The target is a Transglycosylase SLT domain-containing protein, and the binder is an antibody Fv, one heavy-chain and one light-chain variable domain. The site poses a mixed chemical problem. The target's loop L60, L61, N62, M63 offers greasy side chains around a polar asparagine. Its helix residues Y78 and Y81 add aromatic surface, but the lysines K77 and K83 and the histidine H82 lie close by, with K51 in a loop. Acidic E40 and D48 call for the opposite charge. A binder must cover the greasy parts without leaving the charged and polar ones unanswered.

Every structure and outcome here is computed, not measured: each verdict on binding comes from how a structure prediction model rates the interface. Residues are numbered in order along each chain shown.

Target: MGITPAYGYNPNIESYKLYAHMKLLNDKQYRCLVTLWNLESKWNPKADNPKSSAYGIPQLLNMSETNPYKQIDLGIKYITYHKIYKGDMCKALERHKKVGHY

Starting design: VH: EVQLVESGGGLVQPGRSLKLSCLASGSSISSYNMKWIRQAPGKGLEWVASIDKDIDILYYADTVKGRFTISRDNARNTLYLQMTSLRSEDTALYYCAAEYLSKTSPPRDFWGPGTVVTVSS VL: EIVLTQSPTTMAASPGEKVTLNCLASSSVREITWYQQKSGASPKLWIYGTSNLASGVPNRFSGSGSGTSYSLAISSMEAEDVATYYCLHLSNDPPYTFGAGTKLELK

The predicted pose of the binder on its target:
């Protein structure tokens, strides 16, 4: 169930991106993450994939968290401890560009 | 589509160790999030430990942390639970469970029949 | 950290009766999963994502809720529905928390 009720600027999205920037402290990694999560959810913390358990800004499977900043923490943790990405946001983005998910 | 069979349960004295195995067939365990879940006699379900398919983190319930170790051997298609410092409250039927998650399909899970661990003097 | 409280602990229903089982979370969660366990058998995934029936689950079952309050309902009780039902908070980041279960019996 995809939810896109309107095209509109969400002023909280800039706060979400700033939070992620401060967590990463690396401009290249930050830019890759911003692009990745724009493709996944357009940075919408309520984005709901109707075909799976993917939810929120990072579109993680079984995402039960509704707080957008905690979603960002969990998304960064997933990429950080991922066996392949090993904390490289740009590798996660590359995977998404190849197969449509990370 | 994956079949799971647990083994290694038994009767042991408090303070002793056991190692449980969960042999998978039909599919590789590397494709699933793997979990141990236990059920004390006449009681409900309790999650014990898990390994995510994609992440290098081992997760444990607070009640077993420091005493139990989850691991898997993809070559043998087997999940393990090493239990040490066993207590009477660890007495339970121990289930192995596999969770299949994807971005394009509903979740599915698969459970073994369980193996009994009894910790008694 | 999340505690799930199921009520009632035990319920009996006659064939054809509507059944409602409740699951209360200690704090707001996005969704609840339900398992059915028949005596002597392994649990089976019954309802996922609060309201989606797992494969093979009869249409007389439904799930609902949001926030802290969730329920599983049976529109018309049948003998094969005798089981214990567990709610579960399933998360991408543990801990995973089961309720204590509701035992549903035939009256």
């Amino acid at each position: 169930m995809g939810i896109t009720p309107a095209y509109g600027y969400n002023p909280n999205i800039e706060s979400y991106k700033l939070y992620a920037h401060m967590k990463l402290l690396n401009d290249k990694q930050y830019r890759c993450l911003v692009t990745l999560w724009n493709l996944e959810s357009k940075w919408n913390p309520k984005a709901d994939n109707p075909k799976s358990s993917a939810y929120g800004i990072p579109q993680l499977l079984n995402m039960s968290e509704t707080n957008p900043y905690k979603q960002i923490d969990l998304g960064i943790k997933y990429i950080t401890y991922h066996k392949i990405y090993k904390g490289d946001m740009c590798k996660a983005l590359e995977r998404h560009k190849k197969v449509g998910h990370y | 589509e994956v079949q799971l069979v647990e083994s290694g349960g038994g009767l042991v004295q408090p303070g002793r160790s056991l190692k449980l195995s969960c042999l998978a067939s039909g599919s590789s365990i590397s494709s699933y999030n793997m979990k141990w879940i236990r059920q004390a006699p006449g009681k409900g379900l309790e999650w014990v430990a898990s390994i995510d398919k994609d992440i290098d983190i081992l997760y444990y319930a607070d009640t077993v942390k420091g005493r139990f170790t989850i691991s898997r051997d993809n070559a043998r298609n087997t999940l393990y639970l090493q239990m040490t410092s066993l207590r009477s409250e660890d007495t339970a039927l121990y289930y192995c469970a596999a969770e299949y998650l994807s971005k394009t399909s509903p979740p599915r899970d698969f459970w073994g029949p369980g193996t009994v661990v009894t910790v008694s003097s | 950290e999340i505690v799930l409280t199921q009520s009632p602990t035990t319920m009996a229903a006659s064939p054809g009766e509507k059944v409602t089982l409740n699951c209360l979370a200690s704090s707001s969660v996005r969704e609840i999963t339900w398992y059915q366990q028949k005596s002597g058998a392994s649990p089976k995934l019954w309802i996922y994502g609060t309201s989606n029936l797992a494969s093979g689950v009869p249409n007389r079952f439904s799930g609902s809720g949001s926030g802290t309050s969730y329920s599983l309902a049976i529109s018309s009780m049948e003998a094969e529905d005798v089981a214990t039902y567990y709610c579960l908070h399933l998360s991408n980041d543990p801990p995973y928390t089961f309720g204590a279960g509701t035992k549903l019996e035939l009256k």

In this design, heavy-chain residues 53 to 57 meet the target's Y78, Y81, H82 and K83. Heavy-chain K103 forms a salt bridge with the target's E40, and light-chain R30 forms one with D48. Each trial edits the incumbent, the best design so far.

## Trial 1

Q: Two neighbours in the third light-chain loop (CDR-L3) change together: light-chain N92→I/D93→F. What happens to predicted affinity?

A: It rises, and both edits are carried forward. N92 packs on the target's N62 and pairs with it backbone to backbone. I92 keeps that pairing and packs on L60 and M63 instead. D93 packs on L74 and forms a salt bridge with K77; F93 gives up the salt bridge but packs on L74, K77 and Y78. The likely reason is that greasy and aromatic side chains cover this surface better than small polar ones. The two edits share the credit.

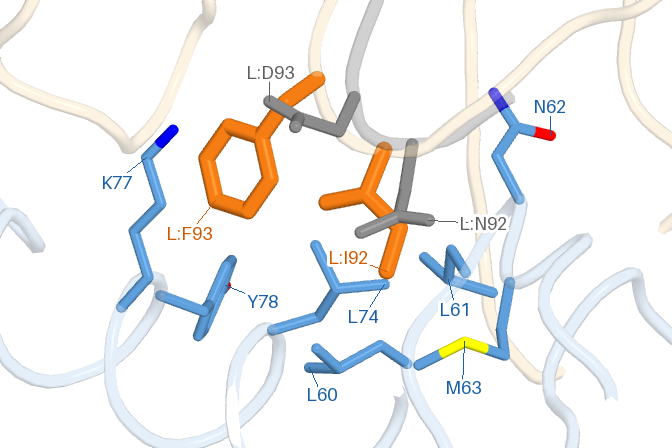
Light-chain N92→I/D93→F near target residues L60, L61, N62, M63, L74, K77 and Y78, with old side chains gray, new ones orange and the target's residues blue. The close-ups each come from a single predicted structure, whose polar contacts are dashed; the discussion ignores those that don't recur across predictions.

## Trial 2

Q: The next trial spans three loops: heavy-chain L101→F in CDR-H3, with light-chain S28→A in CDR-L1 and F93→V in CDR-L3. Is the incumbent replaced?

A: No, predicted affinity falls sharply. L101 packs on the target's L61 and N62, while F101 keeps only N62. S28 merely grazes T66, and A28 has no steady contact. V93 is left with a marginal touch on L74, without F93's packing on K77 and Y78. Heavy-chain E99 also loses its hydrogen bond to N62. Valine is smaller than phenylalanine and has no ring, which may explain the lost coverage at 93, but the trial cannot divide the blame.

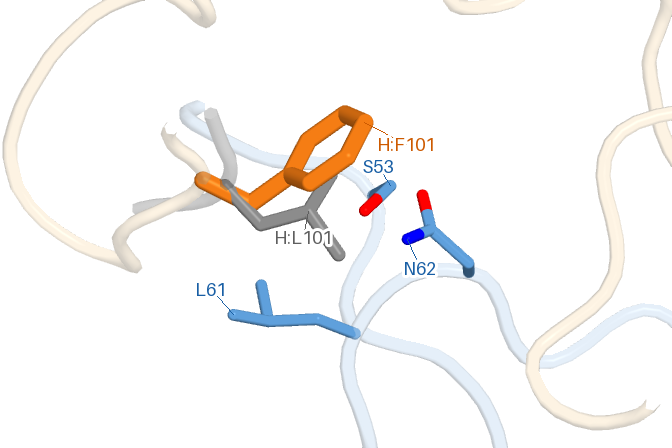
Heavy-chain L101→F near target residues S53, L61 and N62.

## Trial 3

Q: Heavy-chain D54→K in CDR-H2 is paired with L101→G in CDR-H3. Does the pair help?

A: Predicted affinity falls, so the incumbent stays. K54 keeps what D54 has: packing on the target's H82 and a backbone-to-backbone hydrogen bond with K83. At 101, leucine's packing on L61 and N62 shrinks to a faint touch on L61. A lysine near the target's K83 also sets like charges close together, a plausible further cost. Which edit matters more is not resolved.

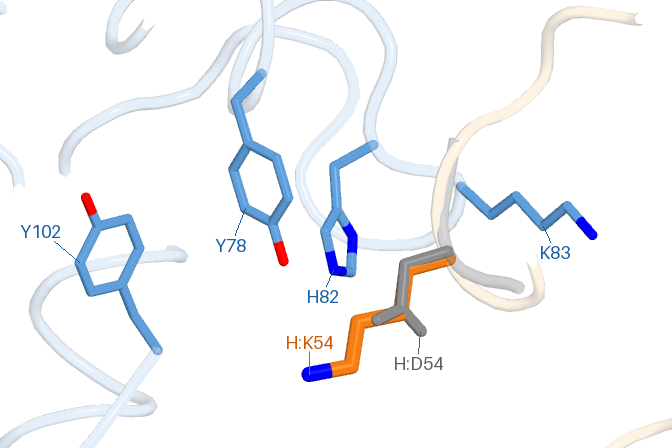
Heavy-chain D54→K near target residues Y78, H82, K83 and Y102.

## Trial 4

Q: Heavy-chain S105→L in CDR-H3 joins light-chain R30→S in CDR-L1. Which way does predicted affinity move?

A: It falls sharply, and neither edit is kept. S105 makes only slight contact with the target's K51 and S52, and L105 touches K51 alone. R30 does much more: a salt bridge with D48, packing on Y55 and S64, and side-chain hydrogen bonds to the backbone of S53 and M63. S30 still packs on Y55 and S64 and bonds to the backbone of M63, but the salt bridge is gone. Serine has no charge to offer D48, a likely part of the loss, though S105→L may contribute.

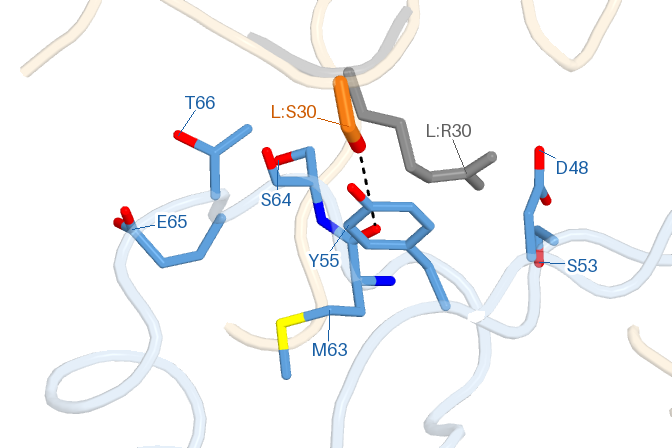
Light-chain R30→S near target residues D48, S53, Y55, M63, S64, E65 and T66.

## Trial 5

Q: Heavy-chain D54→E, in CDR-H2, lengthens an acidic side chain and keeps its charge. Is that an improvement?

A: Predicted affinity stays about level, so the incumbent is retained. D54 packs on the target's H82 and pairs with K83 through the backbone. E54 keeps the pairing, packs on Y78 and hydrogen-bonds to H82. Elsewhere, light-chain R30 loses its hydrogen bond to the backbone of M63. Keeping the same charge probably makes this a mild swap.

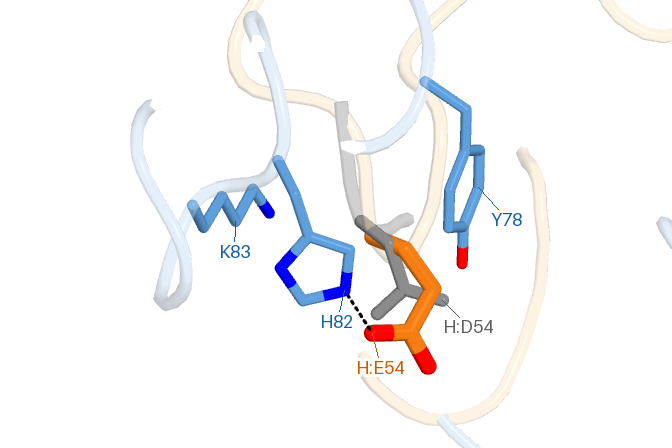
Heavy-chain D54→E near target residues Y78, H82 and K83.

## Trial 6

Q: Two greasy CDR-H2 residues become polar: heavy-chain I55→N/I57→S. How does the design fare?

A: Predicted affinity falls sharply, and the edits are dropped. I55 packs on the target's Y78 and Y81; N55 reaches only Y81. I57 also packs on Y81, whereas S57 has no steady contact. Between them, D56 loses its backbone-to-backbone hydrogen bond with Y81. Small polar side chains probably cover tyrosine rings less well than isoleucine does. The edits come as a pair, so their separate costs are unknown.

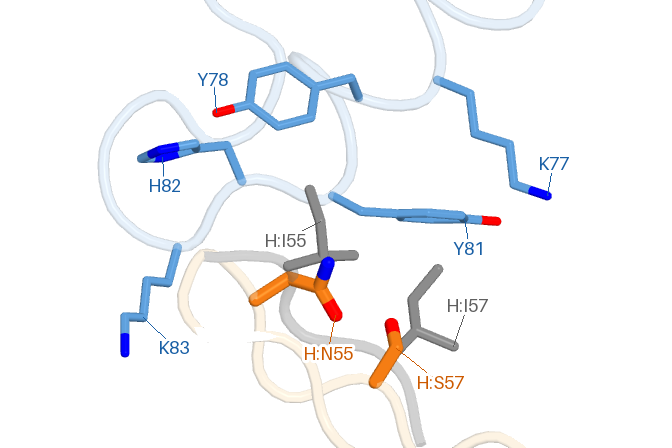
Heavy-chain I55→N/I57→S near target residues K77, Y78, Y81, H82 and K83.

## Trial 7

Q: A single edit in CDR-L3, light-chain F93→Q, swaps an aromatic ring for a polar chain. Can it match the incumbent?

A: It cannot; predicted affinity falls. F93 packs on the target's L74, K77 and Y78. Q93 keeps L74 and gains a hydrogen bond to K77, but its contact with Y78 disappears. The polar gain apparently does not repay the lost aromatic surface. This edit stands alone, so it gives a direct comparison in favour of phenylalanine over glutamine, though some contacts elsewhere shift too.

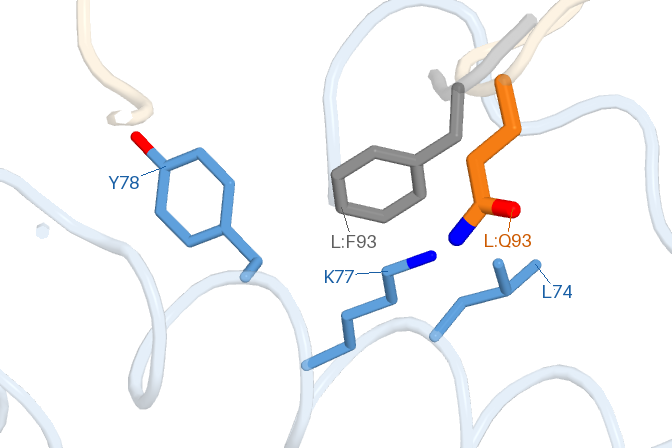
Light-chain F93→Q near target residues L74, K77 and Y78.

## Trial 8

Q: Heavy-chain K53→N/D56→G in CDR-H2 are combined with light-chain F93→D, which restores the starting residue at 93. What is the result?

A: A sharp fall in predicted affinity leaves the incumbent in place. N53 keeps the hydrogen bond that K53's backbone makes to the target's K83. D56 packs on K83 and pairs with Y81 through the backbone, but G56 has no steady contact. D93 recovers a salt bridge with K77 while losing the packing on L74 and Y78. A charge pair alone seems a poor substitute for that broad greasy contact, but three edits share this result.

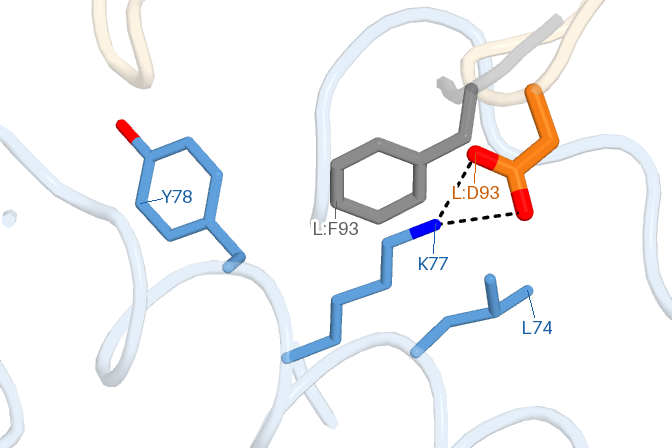
Light-chain F93→D near target residues L74, K77 and Y78.

## Trial 9

Q: Heavy-chain D54→I places a greasy side chain at this CDR-H2 position. Does predicted affinity gain?

A: No, it falls, and D54 remains. The local contacts look the same before and after: packing on the target's H82 and a backbone-to-backbone hydrogen bond with K83. The one listed loss is elsewhere, where heavy-chain K103's backbone gives up a hydrogen bond to S52. Isoleucine lacks aspartate's polarity beside H82 and K83, which may matter, but the contacts do not settle it.

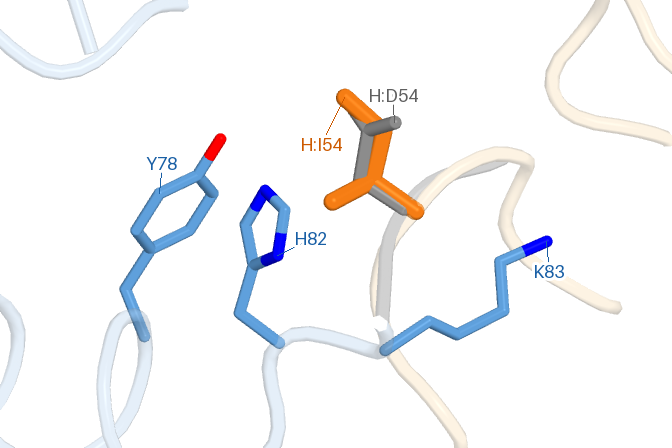
Heavy-chain D54→I near target residues Y78, H82 and K83.

## Trial 10

Q: Two light-chain positions change at once: R30→Q in CDR-L1 and F93→L in CDR-L3. Does the interface tolerate it?

A: Predicted affinity falls sharply, and both edits are rejected. In the incumbent, R30 reaches the target's D48, Y55, M63 and S64, while F93 packs on L74, K77 and Y78. For the variant, the prediction gives no reliable placement of the binder, so there are no new contacts to compare. Neither the cause nor the share owed to each edit can be read from this trial.

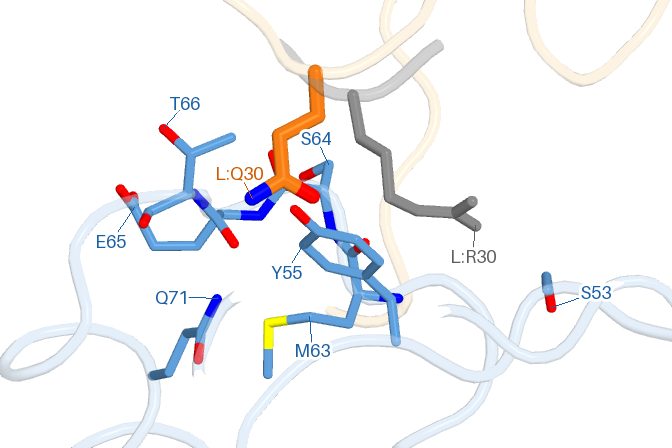
Light-chain R30→Q, laid onto the earlier design's pose, near target residues S53, Y55, M63, S64, E65, T66 and Q71.

## Trial 11

Q: Light-chain S91→K puts a long, positively charged side chain in CDR-L3. What becomes of predicted affinity?

A: It rises, and K91 joins the incumbent. The contacts offer little explanation. Serine and lysine alike only skim the target's N62 and S64. Nearby, I92 now packs on N62 as well, while R30 loses its hydrogen bond to the backbone of S53. The gain is best taken as an unexplained prediction.

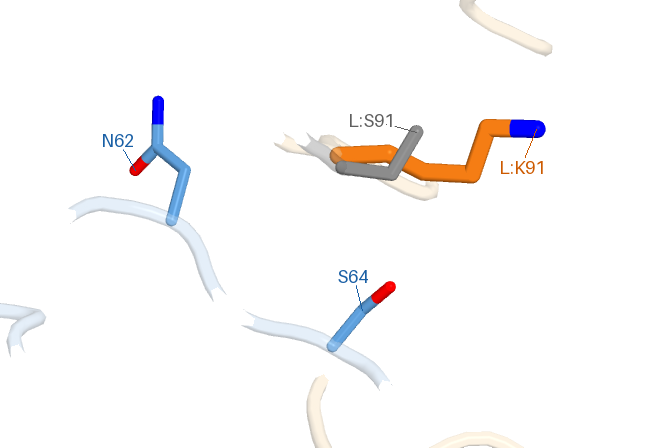
Light-chain S91→K near target residues N62 and S64.

## Trial 12

Q: Light-chain R30→F, alone in CDR-L1, trades a charged side chain for an aromatic one. Is it accepted?

A: It is not: predicted affinity falls sharply. In the incumbent, R30 packs on the target's Y55, S64 and T66, and its side chain hydrogen-bonds to the backbone of M63. With F30 the model reaches no dependable pose, so its contacts are unknown. Phenylalanine can offer neither the charge nor the side-chain hydrogen bonds of arginine, a likely handicap here.

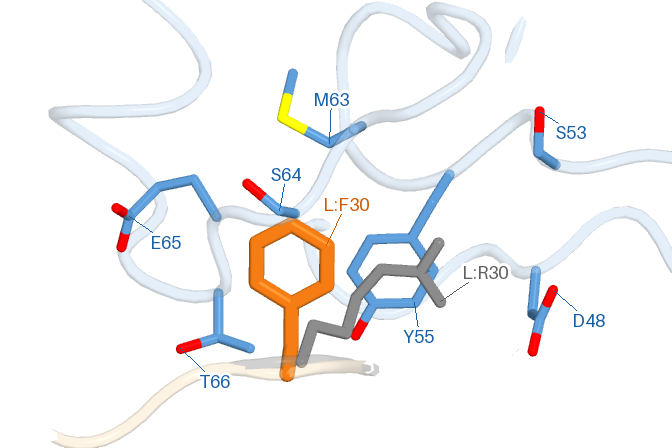
Light-chain R30→F, laid onto the earlier design's pose, near target residues D48, S53, Y55, M63, S64, E65 and T66.

## Trial 13

Q: Heavy-chain T104→S, in CDR-H3, removes one methyl group. Does anything change?

A: Predicted affinity is essentially unchanged, so T104 stays. Both residues lie at the edge of the contact, lightly touching the target's K51 and S52. So small a change, with the hydroxyl kept, would be expected to matter little.

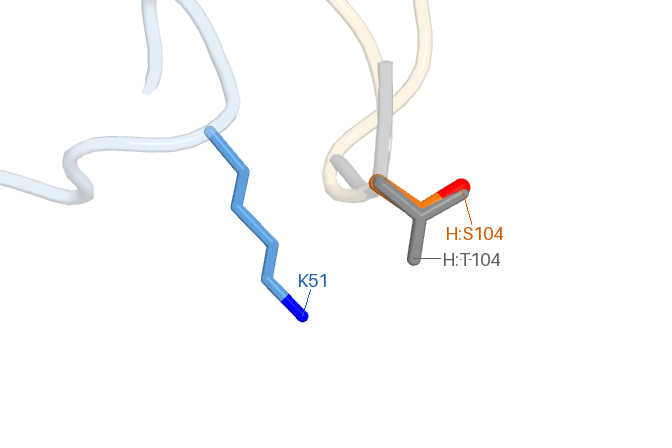
Heavy-chain T104→S near target residue K51.

## Trial 14

Q: Three heavy-chain edits arrive together: D52→F/I57→L in CDR-H2 and T104→D in CDR-H3. Do they displace the incumbent?

A: They do. Predicted affinity rises, and all three are carried forward. D52 only brushes the target's K83, while F52 makes a backbone hydrogen bond to it. L57 packs on Y81 just as I57 does. D104 has a faint contact with K51, where opposite charges could help slightly. Around them, I55 adds packing on H82 and Y59 gains a hydrogen bond to K77, though D56 no longer packs on K83. The gain belongs to the set, not to any one edit.

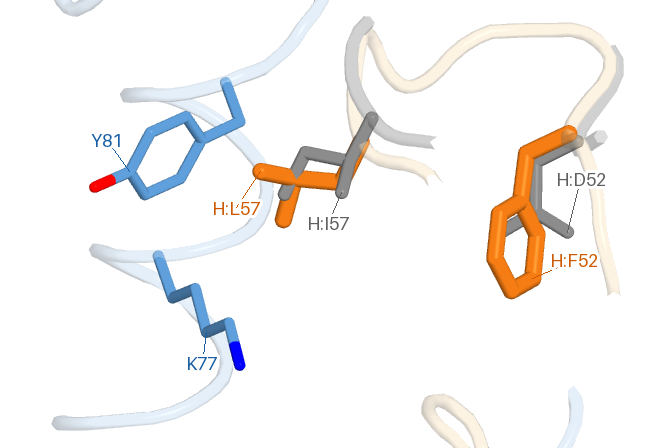
Heavy-chain I57→L/D52→F near target residues K77 and Y81.

## Trial 15

Q: Heavy-chain D54→Y/D56→G in CDR-H2 are joined by light-chain K91→S, which undoes an earlier edit. Where does this leave the design?

A: Roughly where it was: predicted affinity barely moves, and the incumbent stays. Y54 keeps the packing on the target's H82 and the backbone pairing with K83. G56 keeps D56's backbone pairing with Y81. S91, like K91, hardly meets N62 and S64. Heavy-chain I55 loses its packing on Y81 and H82, and Y59 its bond to K77, while R30 gains a salt bridge with D48. These changes may offset one another, so no single edit can be called neutral.

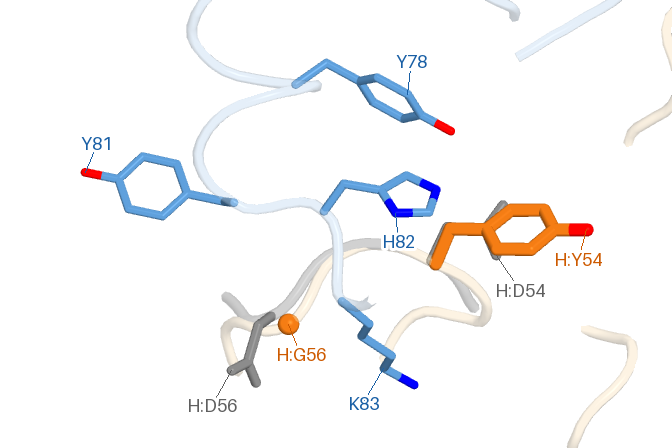
Heavy-chain D54→Y/D56→G near target residues Y78, Y81, H82 and K83.

## Trial 16

Q: Heavy-chain Y59→F, in CDR-H2, removes just a hydroxyl. How much does it matter?

A: Very little: predicted affinity holds about steady, and Y59 is retained. Y59 hydrogen-bonds to the target's K77, and F59, which has no hydroxyl, makes no steady contact. That bond therefore seems to add little to the predicted binding.

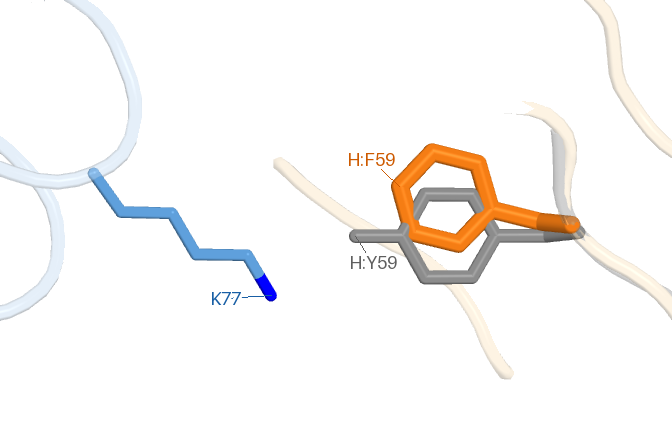
Heavy-chain Y59→F near target residue K77.

## Trial 17

Q: Heavy-chain D54→P in CDR-H2 and S102→Q in CDR-H3 are combined with light-chain F93→W in CDR-L3. Does the larger ring find a place?

A: Predicted affinity falls sharply, and the incumbent survives. D54 packs on the target's H82 and pairs with K83 through the backbone, S102 lightly touches S52 and L61, and F93 packs on L74, K77 and Y78. The variant has no trustworthy predicted pose, so the fate of these contacts is unknown. The result cannot be pinned on tryptophan, proline or glutamine.

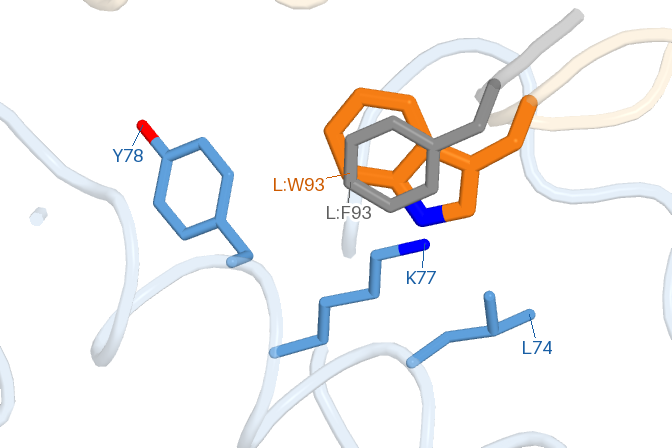
Light-chain F93→W near target residues L74, K77 and Y78.

## The final design

The overall best is the incumbent set in Trial 14. It carries light-chain N92→I/D93→F/S91→K and heavy-chain D52→F/I57→L/T104→D, and its predicted affinity is far above the start's.

Final design: VH: EVQLVESGGGLVQPGRSLKLSCLASGSSISSYNMKWIRQAPGKGLEWVASIFKDIDLLYYADTVKGRFTISRDNARNTLYLQMTSLRSEDTALYYCAAEYLSKDSPPRDFWGPGTVVTVSS VL: EIVLTQSPTTMAASPGEKVTLNCLASSSVREITWYQQKSGASPKLWIYGTSNLASGVPNRFSGSGSGTSYSLAISSMEAEDVATYYCLHLKIFPPYTFGAGTKLELK

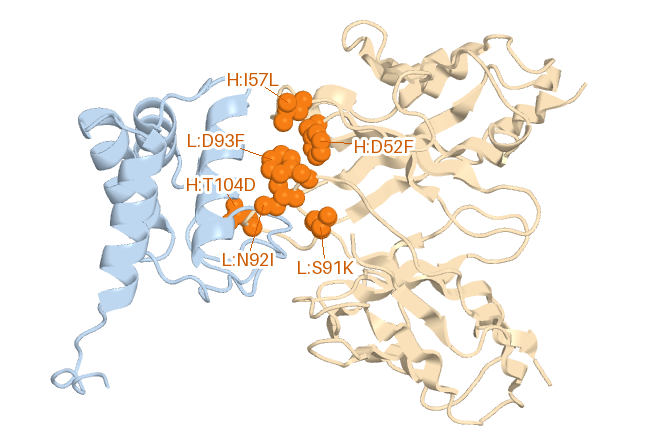
The whole final complex, with the target pale blue, the binder pale orange and the side chains that differ from the start as orange spheres.

## What this target wants from a binder

The predictions favor a greasy, partly aromatic core with charged and polar contacts around it. At light-chain 93, phenylalanine suits the target's L74, K77 and Y78. Glutamine alone is worse, and V, D, L and W all appear in losing combinations. Isoleucine at light-chain 92 fits beside L60, N62 and M63, though its gain came jointly with F93.

Heavy-chain 55 and 57 favor greasy side chains against Y78 and Y81; the polar pair tried there fares badly. Leucine at heavy-chain 101 is the best supported choice beside L61 and N62, since F and G both fall, but always with other edits.

Light-chain 30 wants arginine: phenylalanine alone fails, and S and Q fail in company. Heavy-chain 54, near H82 and K83, accepts D or E. Isoleucine is worse there, Y is tolerated in a mixed set, and K and P remain suspect. Heavy-chain K103, never edited, holds a salt bridge with E40 worth keeping.

Heavy-chain 59 and 104 tolerate small changes. Lysine at light-chain 91 is favored, but without a clear contact to explain it. Above all, avoid trading broad packing for a lone polar contact, as at light-chain 93.